# Reading a nanobody interface on Endonuclease V

A helical leucine, ringed by side chains from the binder's CDR1 and CDR2 loops, is the landmark of this site on Endonuclease V. The binder is a 113-residue nanobody. All structures and binding effects here are computed rather than measured, and may be mistaken.

Target: MDYNKLTLPEATEIQEDLRHKLRFDRPDAQVIYTIGGADISYNKGSEILYAAIVILNYPDMTLRSYALATGHSSFPYIPGYLAFREVPALLNAWSLLPVRPDVLVLDGQGILHPRQMGIASHFGVLTGQATIGCAKNSLYGRHADLARFKGSSTPIVDGVKHIGHLLRTKEAVKPVFISPGYGLSVNKSLEVIRQSTGRYRIPEPTRLAHNIVNDFRTGKLNPGYHEVEQPLSLF

Starting nanobody: DVQLQASGGGSVQAGGSLRLSCVASQNISSFFYIGWYRQVPGSQRERVALILYNVITYAGSVEGRFTISRDNAKNSIYLQMNNLKPEDSAVYYCRANGEGDYWGQGTQVTVSS

Co-folded model of the target and the binder:
Amino acid sequence: MDYNKLTLPEATEIQEDLRHKLRFDRPDAQVIYTIGGADISYNKGSEILYAAIVILNYPDMTLRSYALATGHSSFPYIPGYLAFREVPALLNAWSLLPVRPDVLVLDGQGILHPRQMGIASHFGVLTGQATIGCAKNSLYGRHADLARFKGSSTPIVDGVKHIGHLLRTKEAVKPVFISPGYGLSVNKSLEVIRQSTGRYRIPEPTRLAHNIVNDFRTGKLNPGYHEVEQPLSLF
Amino acid sequence: DVQLQASGGGSVQAGGSLRLSCVASQNISSFFYIGWYRQVPGSQRERVALILYNVITYAGSVEGRFTISRDNAKNSIYLQMNNLKPEDSAVYYCRANGEGDYWGQGTQVTVSS
Repeated sequence: MDYNKLTLPEATEIQEDLRHKLRFDRPDAQVIYTIGGADISYNKGSEILYAAIVILNYPDMTLRSYALATGHSSFPYIPGYLAFREVPALLNAWSLLPVRPDVLVLDGQGILHPRQMGIASHFGVLTGQATIGCAKNSLYGRHADLARFKGSSTPIVDGVKHIGHLLRTKEAVKPVFISPGYGLSVNKSLEVIRQSTGRYRIPEPTRLAHNIVNDFRTGKLNPGYHEVEQPLSLF
Repeated sequence: DVQLQASGGGSVQAGGSLRLSCVASQNISSFFYIGWYRQVPGSQRERVALILYNVITYAGSVEGRFTISRDNAKNSIYLQMNNLKPEDSAVYYCRANGEGDYWGQGTQVTVSS
């Protein structure tokens, strides 16, 4: 399952079709108990993609389980079209989950995209999964300068539309770019990422996904769905 | 290689219906991107209907009138075309994109006033 033979005009047409199916109607007051993180790894020069989805308790960020699957892509790595390369492999891992997380964080954009169809939005439309994009680099929108203190944030806008936030997750380190993909509001997406940030630049869901998918790529972990032994309850 | 065989075209008066079929020579159940396109002579092929994973999309000009579906057990893709208009006249092509990009040979639809 892949997009390997699509041209860029065809990919753009798909993005325009899918953007009309975006929804952001998950109530902000709805409680979140679990959060997922998604990431892809690959060996240079190979068309094999390694995909991981990790599931964490929210807001504790303790790992519950993870799903590992491979995929294939020859679609080029082009900014604004990451979904066509990576979403098929992520869907393979996602299909292994017995229970969906309440929210899934992807390494890439949500609606911070010219057509509102970053990888998190693309994945969310295809699956109905509530998603947040947490990207390392800018793609779209305008923002003011951001203070260097941990916790500082500023809106990202497209004209008068509020489409995301810039967030300083670690003092004096390049901030992250936060936007909803599907289901969540712009403000709720920021709140969830704030609660998911530890001591690193990258929030825990995608940081753990990154570590686990690299262990999978290097042969330290097997494909499939894996539950992590939970600590004994203390009274 | 996957071979796609399109059929079901023909002539019909405006307001009529046709059902197009496209049979694959191999299993296409894992194909991520499956659809119908049409082409009027002298124009480029245009998307009519698409199944992308679990999402179905239509060109604005056919939405509400055409229905795409698939039957994985029969390796088949269908296009139900209702309330046909003269502007729907074209050669209709099925497409399946997955491990490769495969096109049917086309089937002519002609809608008269």

Numbering is sequential along each chain, not by an antibody scheme. Substitutions are always in the binder.

## Variant 1

Problem: Val55 in CDR2 rests against target Leu18, Lys21, Val125 and Leu126, while Gly100 in CDR3 has no steady partner. What is the expected affinity change for V55I+G100S?

Solution: A large decrease. No reliable bound structure emerges. Isoleucine may crowd a snug site, but the two substitutions cannot be separated.

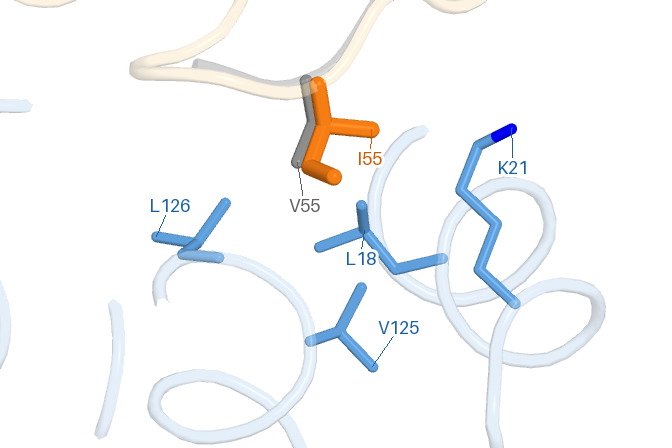
V55I near target Leu18, Lys21, Val125 and Leu126, with the old side chain gray, the new one orange and target residues blue. Dashes in these pictures mark polar contacts in a single prediction; the text goes by what most predictions agree on, which may be fewer bonds.

## Variant 2

Problem: Thr57 in CDR2 touches and hydrogen-bonds to target Asp17. Would T57L be a predicted step backward?

Solution: No, a step forward, and it becomes the running best. Leucine gives up the hydrogen bond but lies against target Asp17, Leu18 and Lys21. Covering more nonpolar surface, including lysine's hydrocarbon stem, probably outweighs the loss.

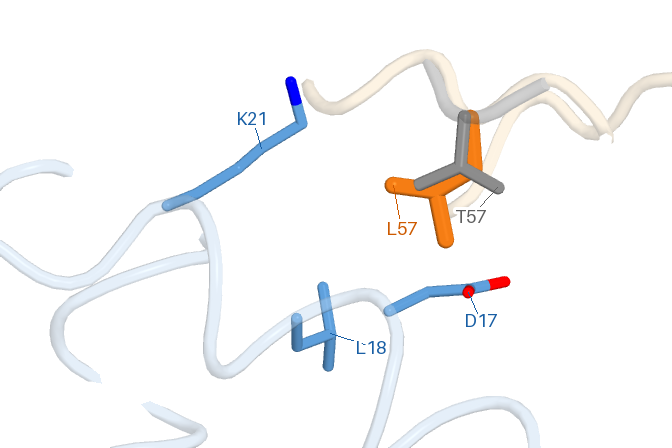
T57L with target Asp17, Leu18 and Lys21.

## Variant 3

Problem: Val55 now contacts target Lys21, Val125 and Leu126. Is V55P expected to hold the target more firmly than the running best does?

Solution: No, less firmly. Proline keeps Val125 and Leu126 but loses Lys21, and binder Tyr33 leaves target Ile14. Despite new hydrogen bonds from neighboring residues, the rigid ring seems to fit less well than valine.

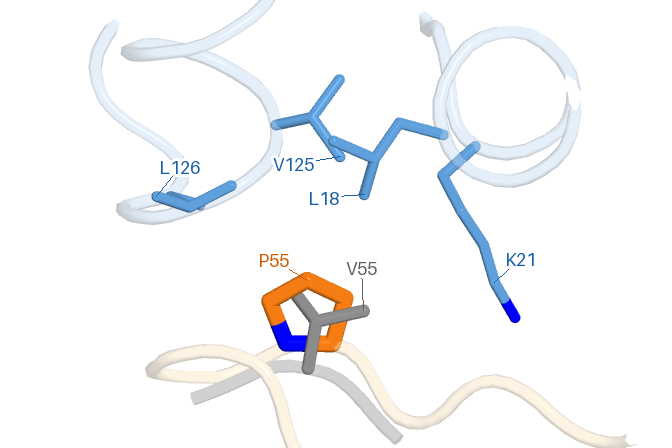
V55P with target Leu18, Lys21, Val125 and Leu126.

## Variant 4

Problem: Tyr53 in CDR2 lies against target Leu91 and Leu126. How is affinity expected to change with Y53V?

Solution: It falls sharply, and the complex cannot be modelled with confidence. Valine is probably too short to replace the ring across these leucines.

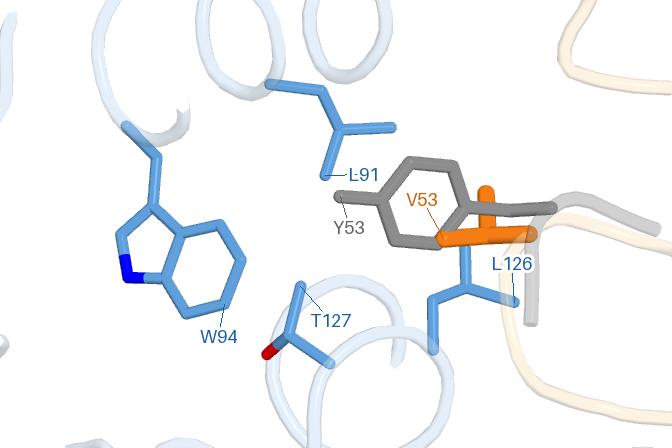
Y53V with target Leu91, Trp94, Leu126 and Thr127.

## Variant 5

Problem: Glu99 in CDR3 only grazes target Met1. Would E99L set predicted binding back?

Solution: No, it improves, making this the running best. Leu99 meets target His72 and forms a backbone hydrogen bond to target Asn4. Shedding an unpaired charge near target Asp2 may help the loop settle.

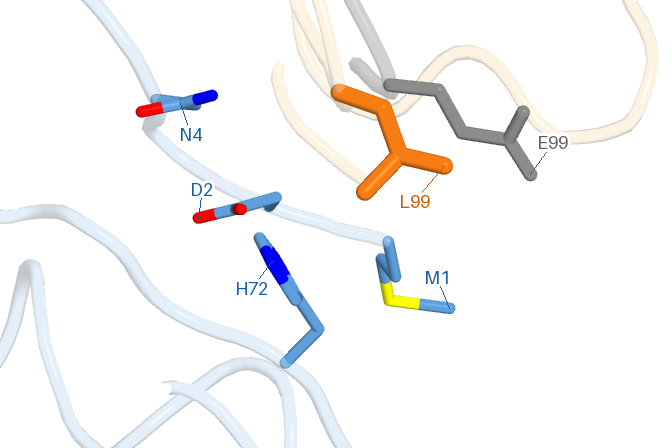
E99L with target Met1, Asp2, Asn4 and His72.

## Variant 6

Problem: Ser30 in CDR1 brushes target Met1. Does S30L give a firmer predicted grip than the running best?

Solution: No, about as firm, so it is not kept. Leucine also just brushes Met1, while binder Tyr53 loses that contact. The extra bulk apparently finds little to cover.

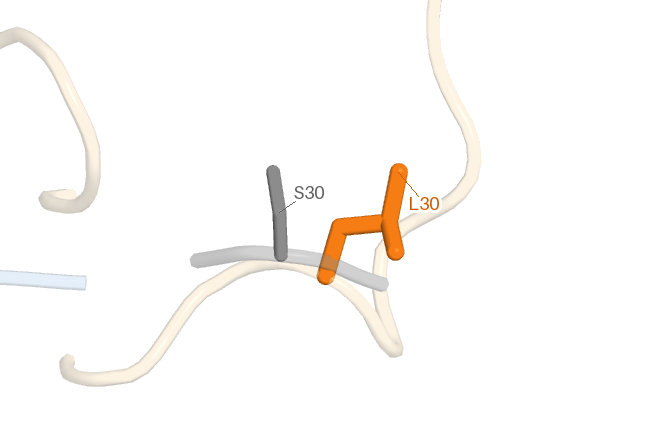
S30L, with no target residue close enough to draw.

## Variant 7

Problem: Gly100 makes only glancing contact with target Asn4. What affinity change is expected for G100Q?

Solution: None to speak of, and glycine stays. Glutamine skims target Lys5, which binder Asn97 now contacts too. The position seems peripheral.

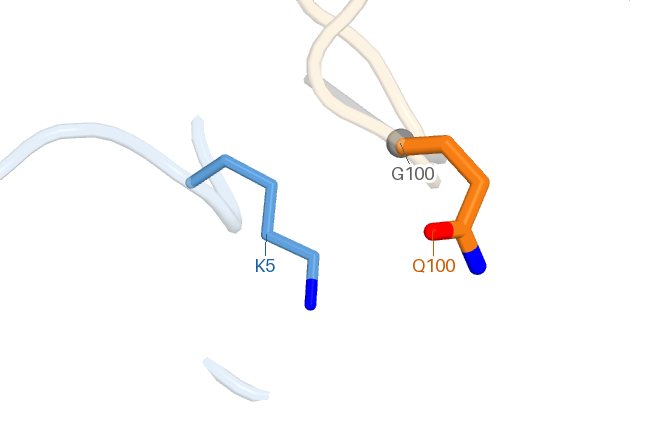
G100Q with target Lys5.

## Variant 8

Problem: Asn54 in CDR2 grazes target Leu126, and Arg95 in CDR3 forms a salt bridge with target Glu10. Would N54L+R95M be a step backward in the model?

Solution: Yes, predicted binding worsens. Leu54 only skims target Leu126 and Thr127, Met95 has no steady partner, and binder Phe32 shifts off Leu126. The lost salt bridge is a plausible cause, though this pair does not isolate it.

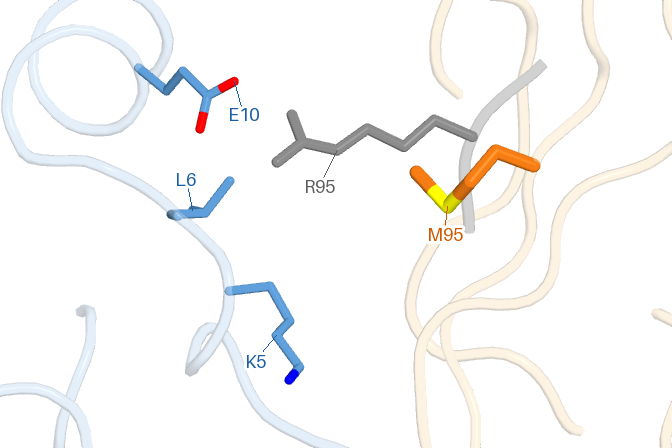
R95M with target Lys5, Leu6 and Glu10.

## Variant 9

Problem: Leu57 covers target Asp17, Leu18 and Lys21. Is L57R expected to leave the target more firmly bound?

Solution: No, far less firmly, with no dependable binding arrangement. Arginine might seem a match for Asp17, but it probably brings charge too close to Lys21 and nonpolar Leu18.

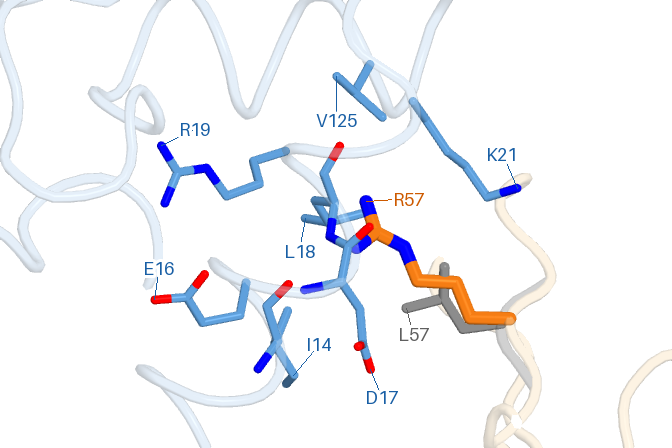
L57R laid onto the earlier design's pose, near target Asp17, Leu18 and Lys21.

## Variant 10

Problem: Phe32 in CDR1 touches target Met1, Tyr3, Leu91 and Leu126. What is the expected affinity change for F32L?

Solution: An increase, giving a new running best. Leucine releases Leu126, keeps the others and adds target Asp2 and Pro88. The backbones of binder Ser30 and Leu32 both hydrogen-bond to that of Asp2. A smaller side chain may let CDR1 nestle closer to the target's N-terminus.

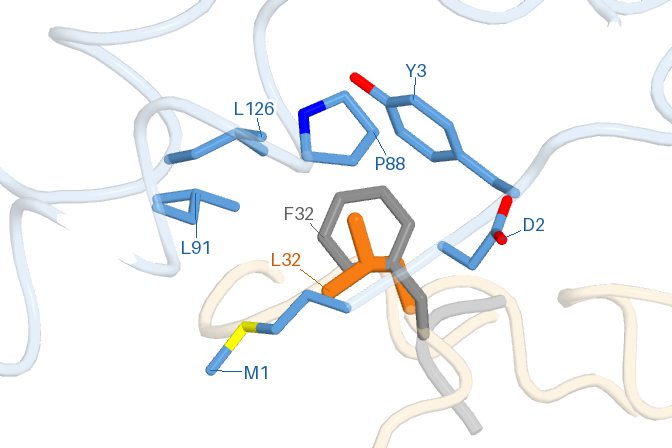
F32L with target Met1, Asp2, Tyr3, Pro88, Leu91 and Leu126.

## Variant 11

Problem: Leu99 now sits against target Asp2 and His72. Would L99F be a predicted step backward?

Solution: No, more like standing still, and leucine stays. Phenylalanine only brushes target Asp2 and Lys5. Losing His72 at no evident cost suggests that this contact matters little.

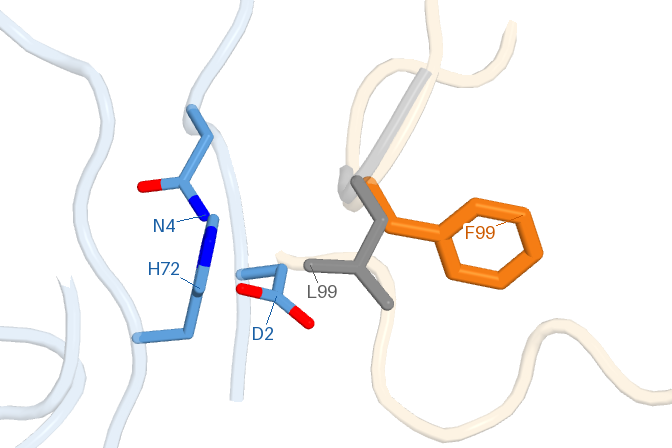
L99F with target Asp2, Asn4 and His72.

## Variant 12

Problem: Tyr53 now reaches target Met1, Leu91, Leu126 and Thr127. Does Y53W tighten the modelled hold on the target?

Solution: No, it loosens it. Tryptophan retains only the leucines, and CDR1 loses its backbone bonds to target Asp2. Since valine also does poorly, the site seems to suit tyrosine's size and shape.

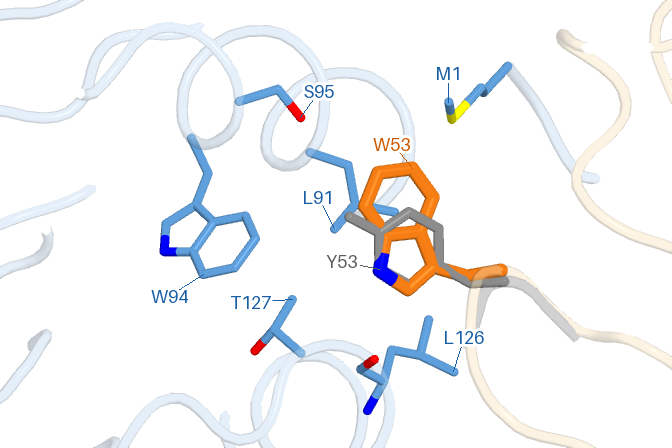
Y53W with target Met1, Leu91, Trp94, Leu126 and Thr127.

## Variant 13

Problem: Ser30 now makes a backbone-to-backbone hydrogen bond with target Asp2. What affinity change is expected for S30I?

Solution: Essentially none, so serine stays. The bond survives, and CDR3 gains backbone bonds to target Asp2 and Lys5 without evident benefit. As with leucine, the side chain here seems to matter little.

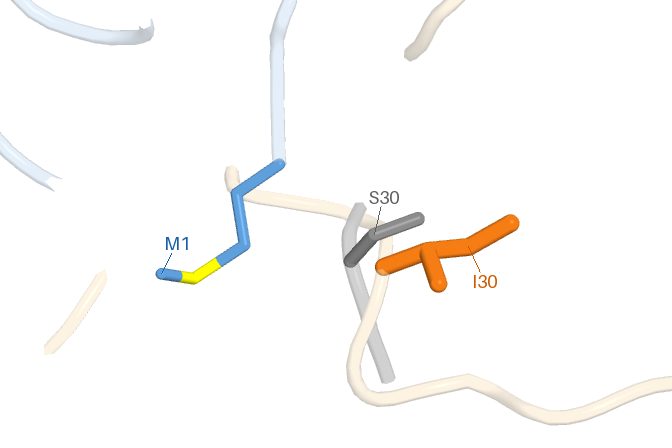
S30I with target Met1.

## Variant 14

Problem: Tyr33 in CDR1 leans on target Leu6 and Ile14. Would Y33E set predicted binding back?

Solution: Yes, by a wide margin. Glutamate scarcely reaches Leu6, and CDR1's backbone bonds to target Asp2 disappear. A negative charge is probably costly beside these nonpolar residues.

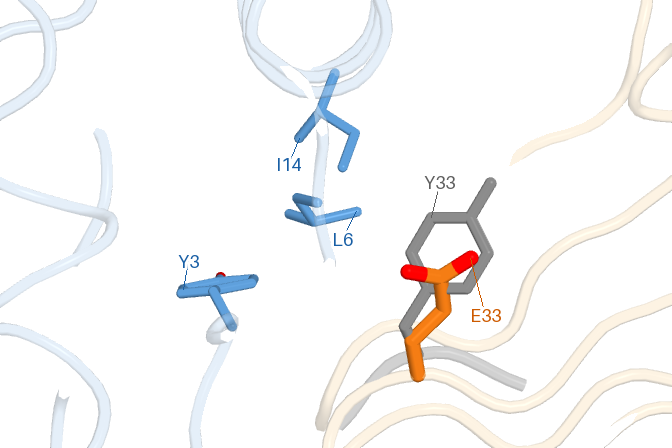
Y33E with target Tyr3, Leu6 and Ile14.

## Variant 15

Problem: Arg95 still pairs with target Glu10. Is R95T expected to bind more firmly than the running best?

Solution: No, less firmly. Threonine finds no steady partner, and CDR1 again loses its bonds to target Asp2. This single substitution supports the inference, raised by the methionine variant, that the salt bridge matters.

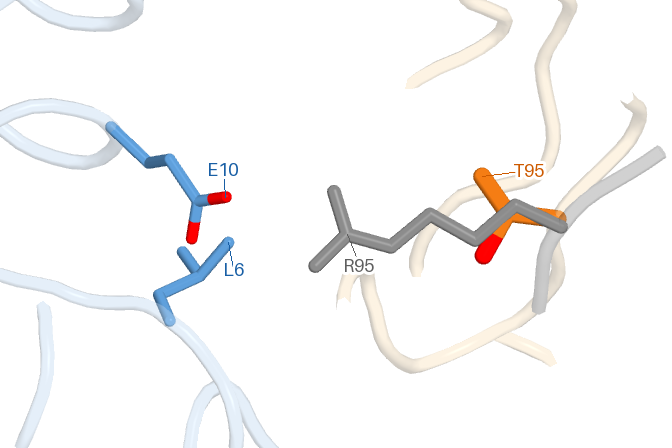
R95T with target Leu6 and Glu10.

## Variant 16

Problem: Tyr33 contacts target Leu6 and Ile14, while Leu52 in CDR2 sits among target Tyr3, Leu18 and Leu126. What is the expected affinity change for Y33G+L52W?

Solution: A large decrease, with no trustworthy model of the complex. Glycine may leave a hollow and tryptophan may overfill its site; either or both could be responsible.

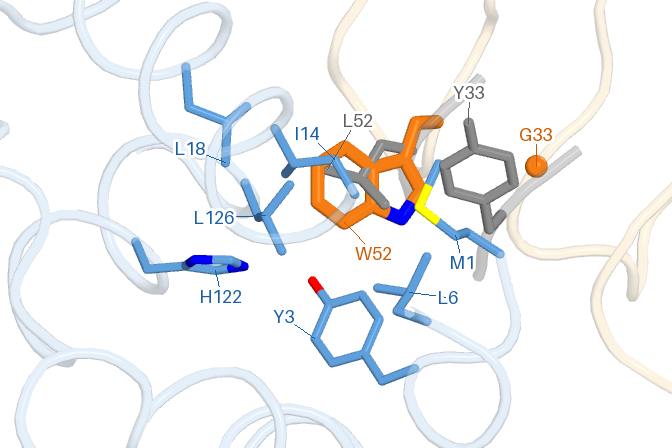
Y33G+L52W with target Tyr3, Leu6, Ile14, Leu18 and Leu126.

## Variant 17

Problem: Tyr33 lies against target Leu6 and Ile14, and Leu99 against target Asp2 and His72. Would Y33L+L99V be a predicted step backward?

Solution: No, a step forward, and both substitutions are kept. Leu33 just grazes Ile14, and Val99 makes a backbone hydrogen bond to target Asn4. Binder Val55 and Leu57 regain target Lys21, and Leu57 regains target Leu18, while CDR1's bonds to Asp2 vanish. These mixed contacts do not clearly explain the gain, and neither substitution can be credited alone.

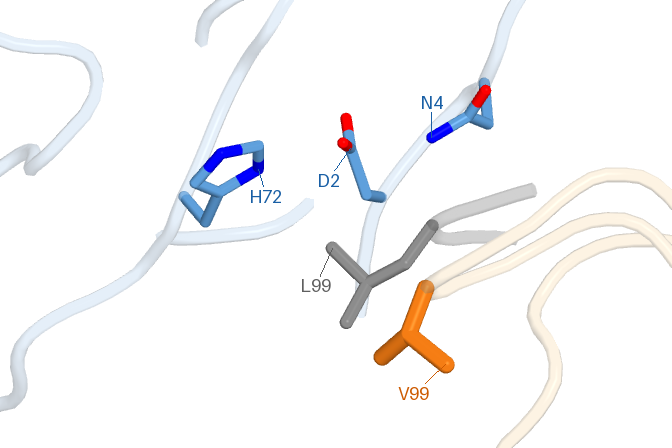
L99V with target Asp2, Asn4 and His72.

## What the target wants

The best design overall is variant 17, carrying F32L+Y33L+T57L+E99V relative to the start. It is predicted to bind far better than the starting nanobody, with a confidently modelled interface.

Final nanobody: DVQLQASGGGSVQAGGSLRLSCVASQNISSFLLIGWYRQVPGSQRERVALILYNVILYAGSVEGRFTISRDNAKNSIYLQMNNLKPEDSAVYYCRANGVGDYWGQGTQVTVSS

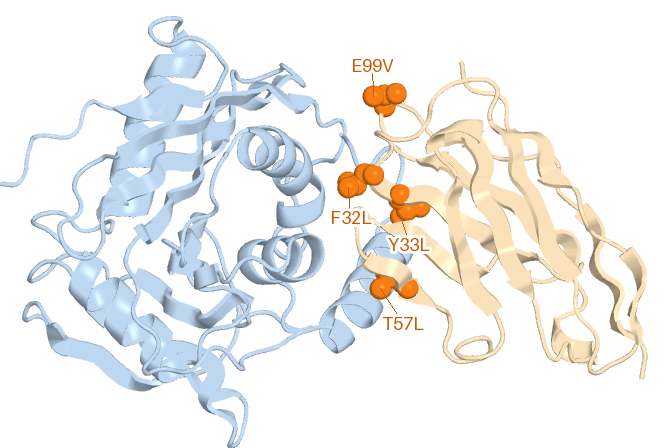
The final complex, with the target pale blue, the binder pale orange and side chains that differ from the start as orange spheres.

The predictions favor a closely fitted, largely nonpolar CDR2. Binder Leu52, Tyr53 and Val55 surround target Leu126, and Leu57 covers target Asp17, Leu18 and Lys21. Tyrosine is preferred at binder position 53 over both a smaller and a larger side chain, and leucine at 57 over threonine or arginine.

In CDR1, they favor leucine over phenylalanine at 32, against target Tyr3 and Pro88. Position 33 accommodates tyrosine or leucine, the latter tested only alongside Val99. In CDR3, position 99 does well with a nonpolar residue, whose backbone can bond to target Asn4. The substitutions tried alone at 30 and 100 make little difference.

Positive charge is favored where it has a clear acidic partner: binder Arg95 pairs with target Glu10. Framework Arg47 likewise bridges target Glu13 and Asp17, though it is never varied.

The predictions argue against glutamate at 33, arginine at 57, proline at 55 and giving up Arg95. Isoleucine at 55, tryptophan at 52 and glycine at 33 also warrant caution, although each is seen only in a double substitution.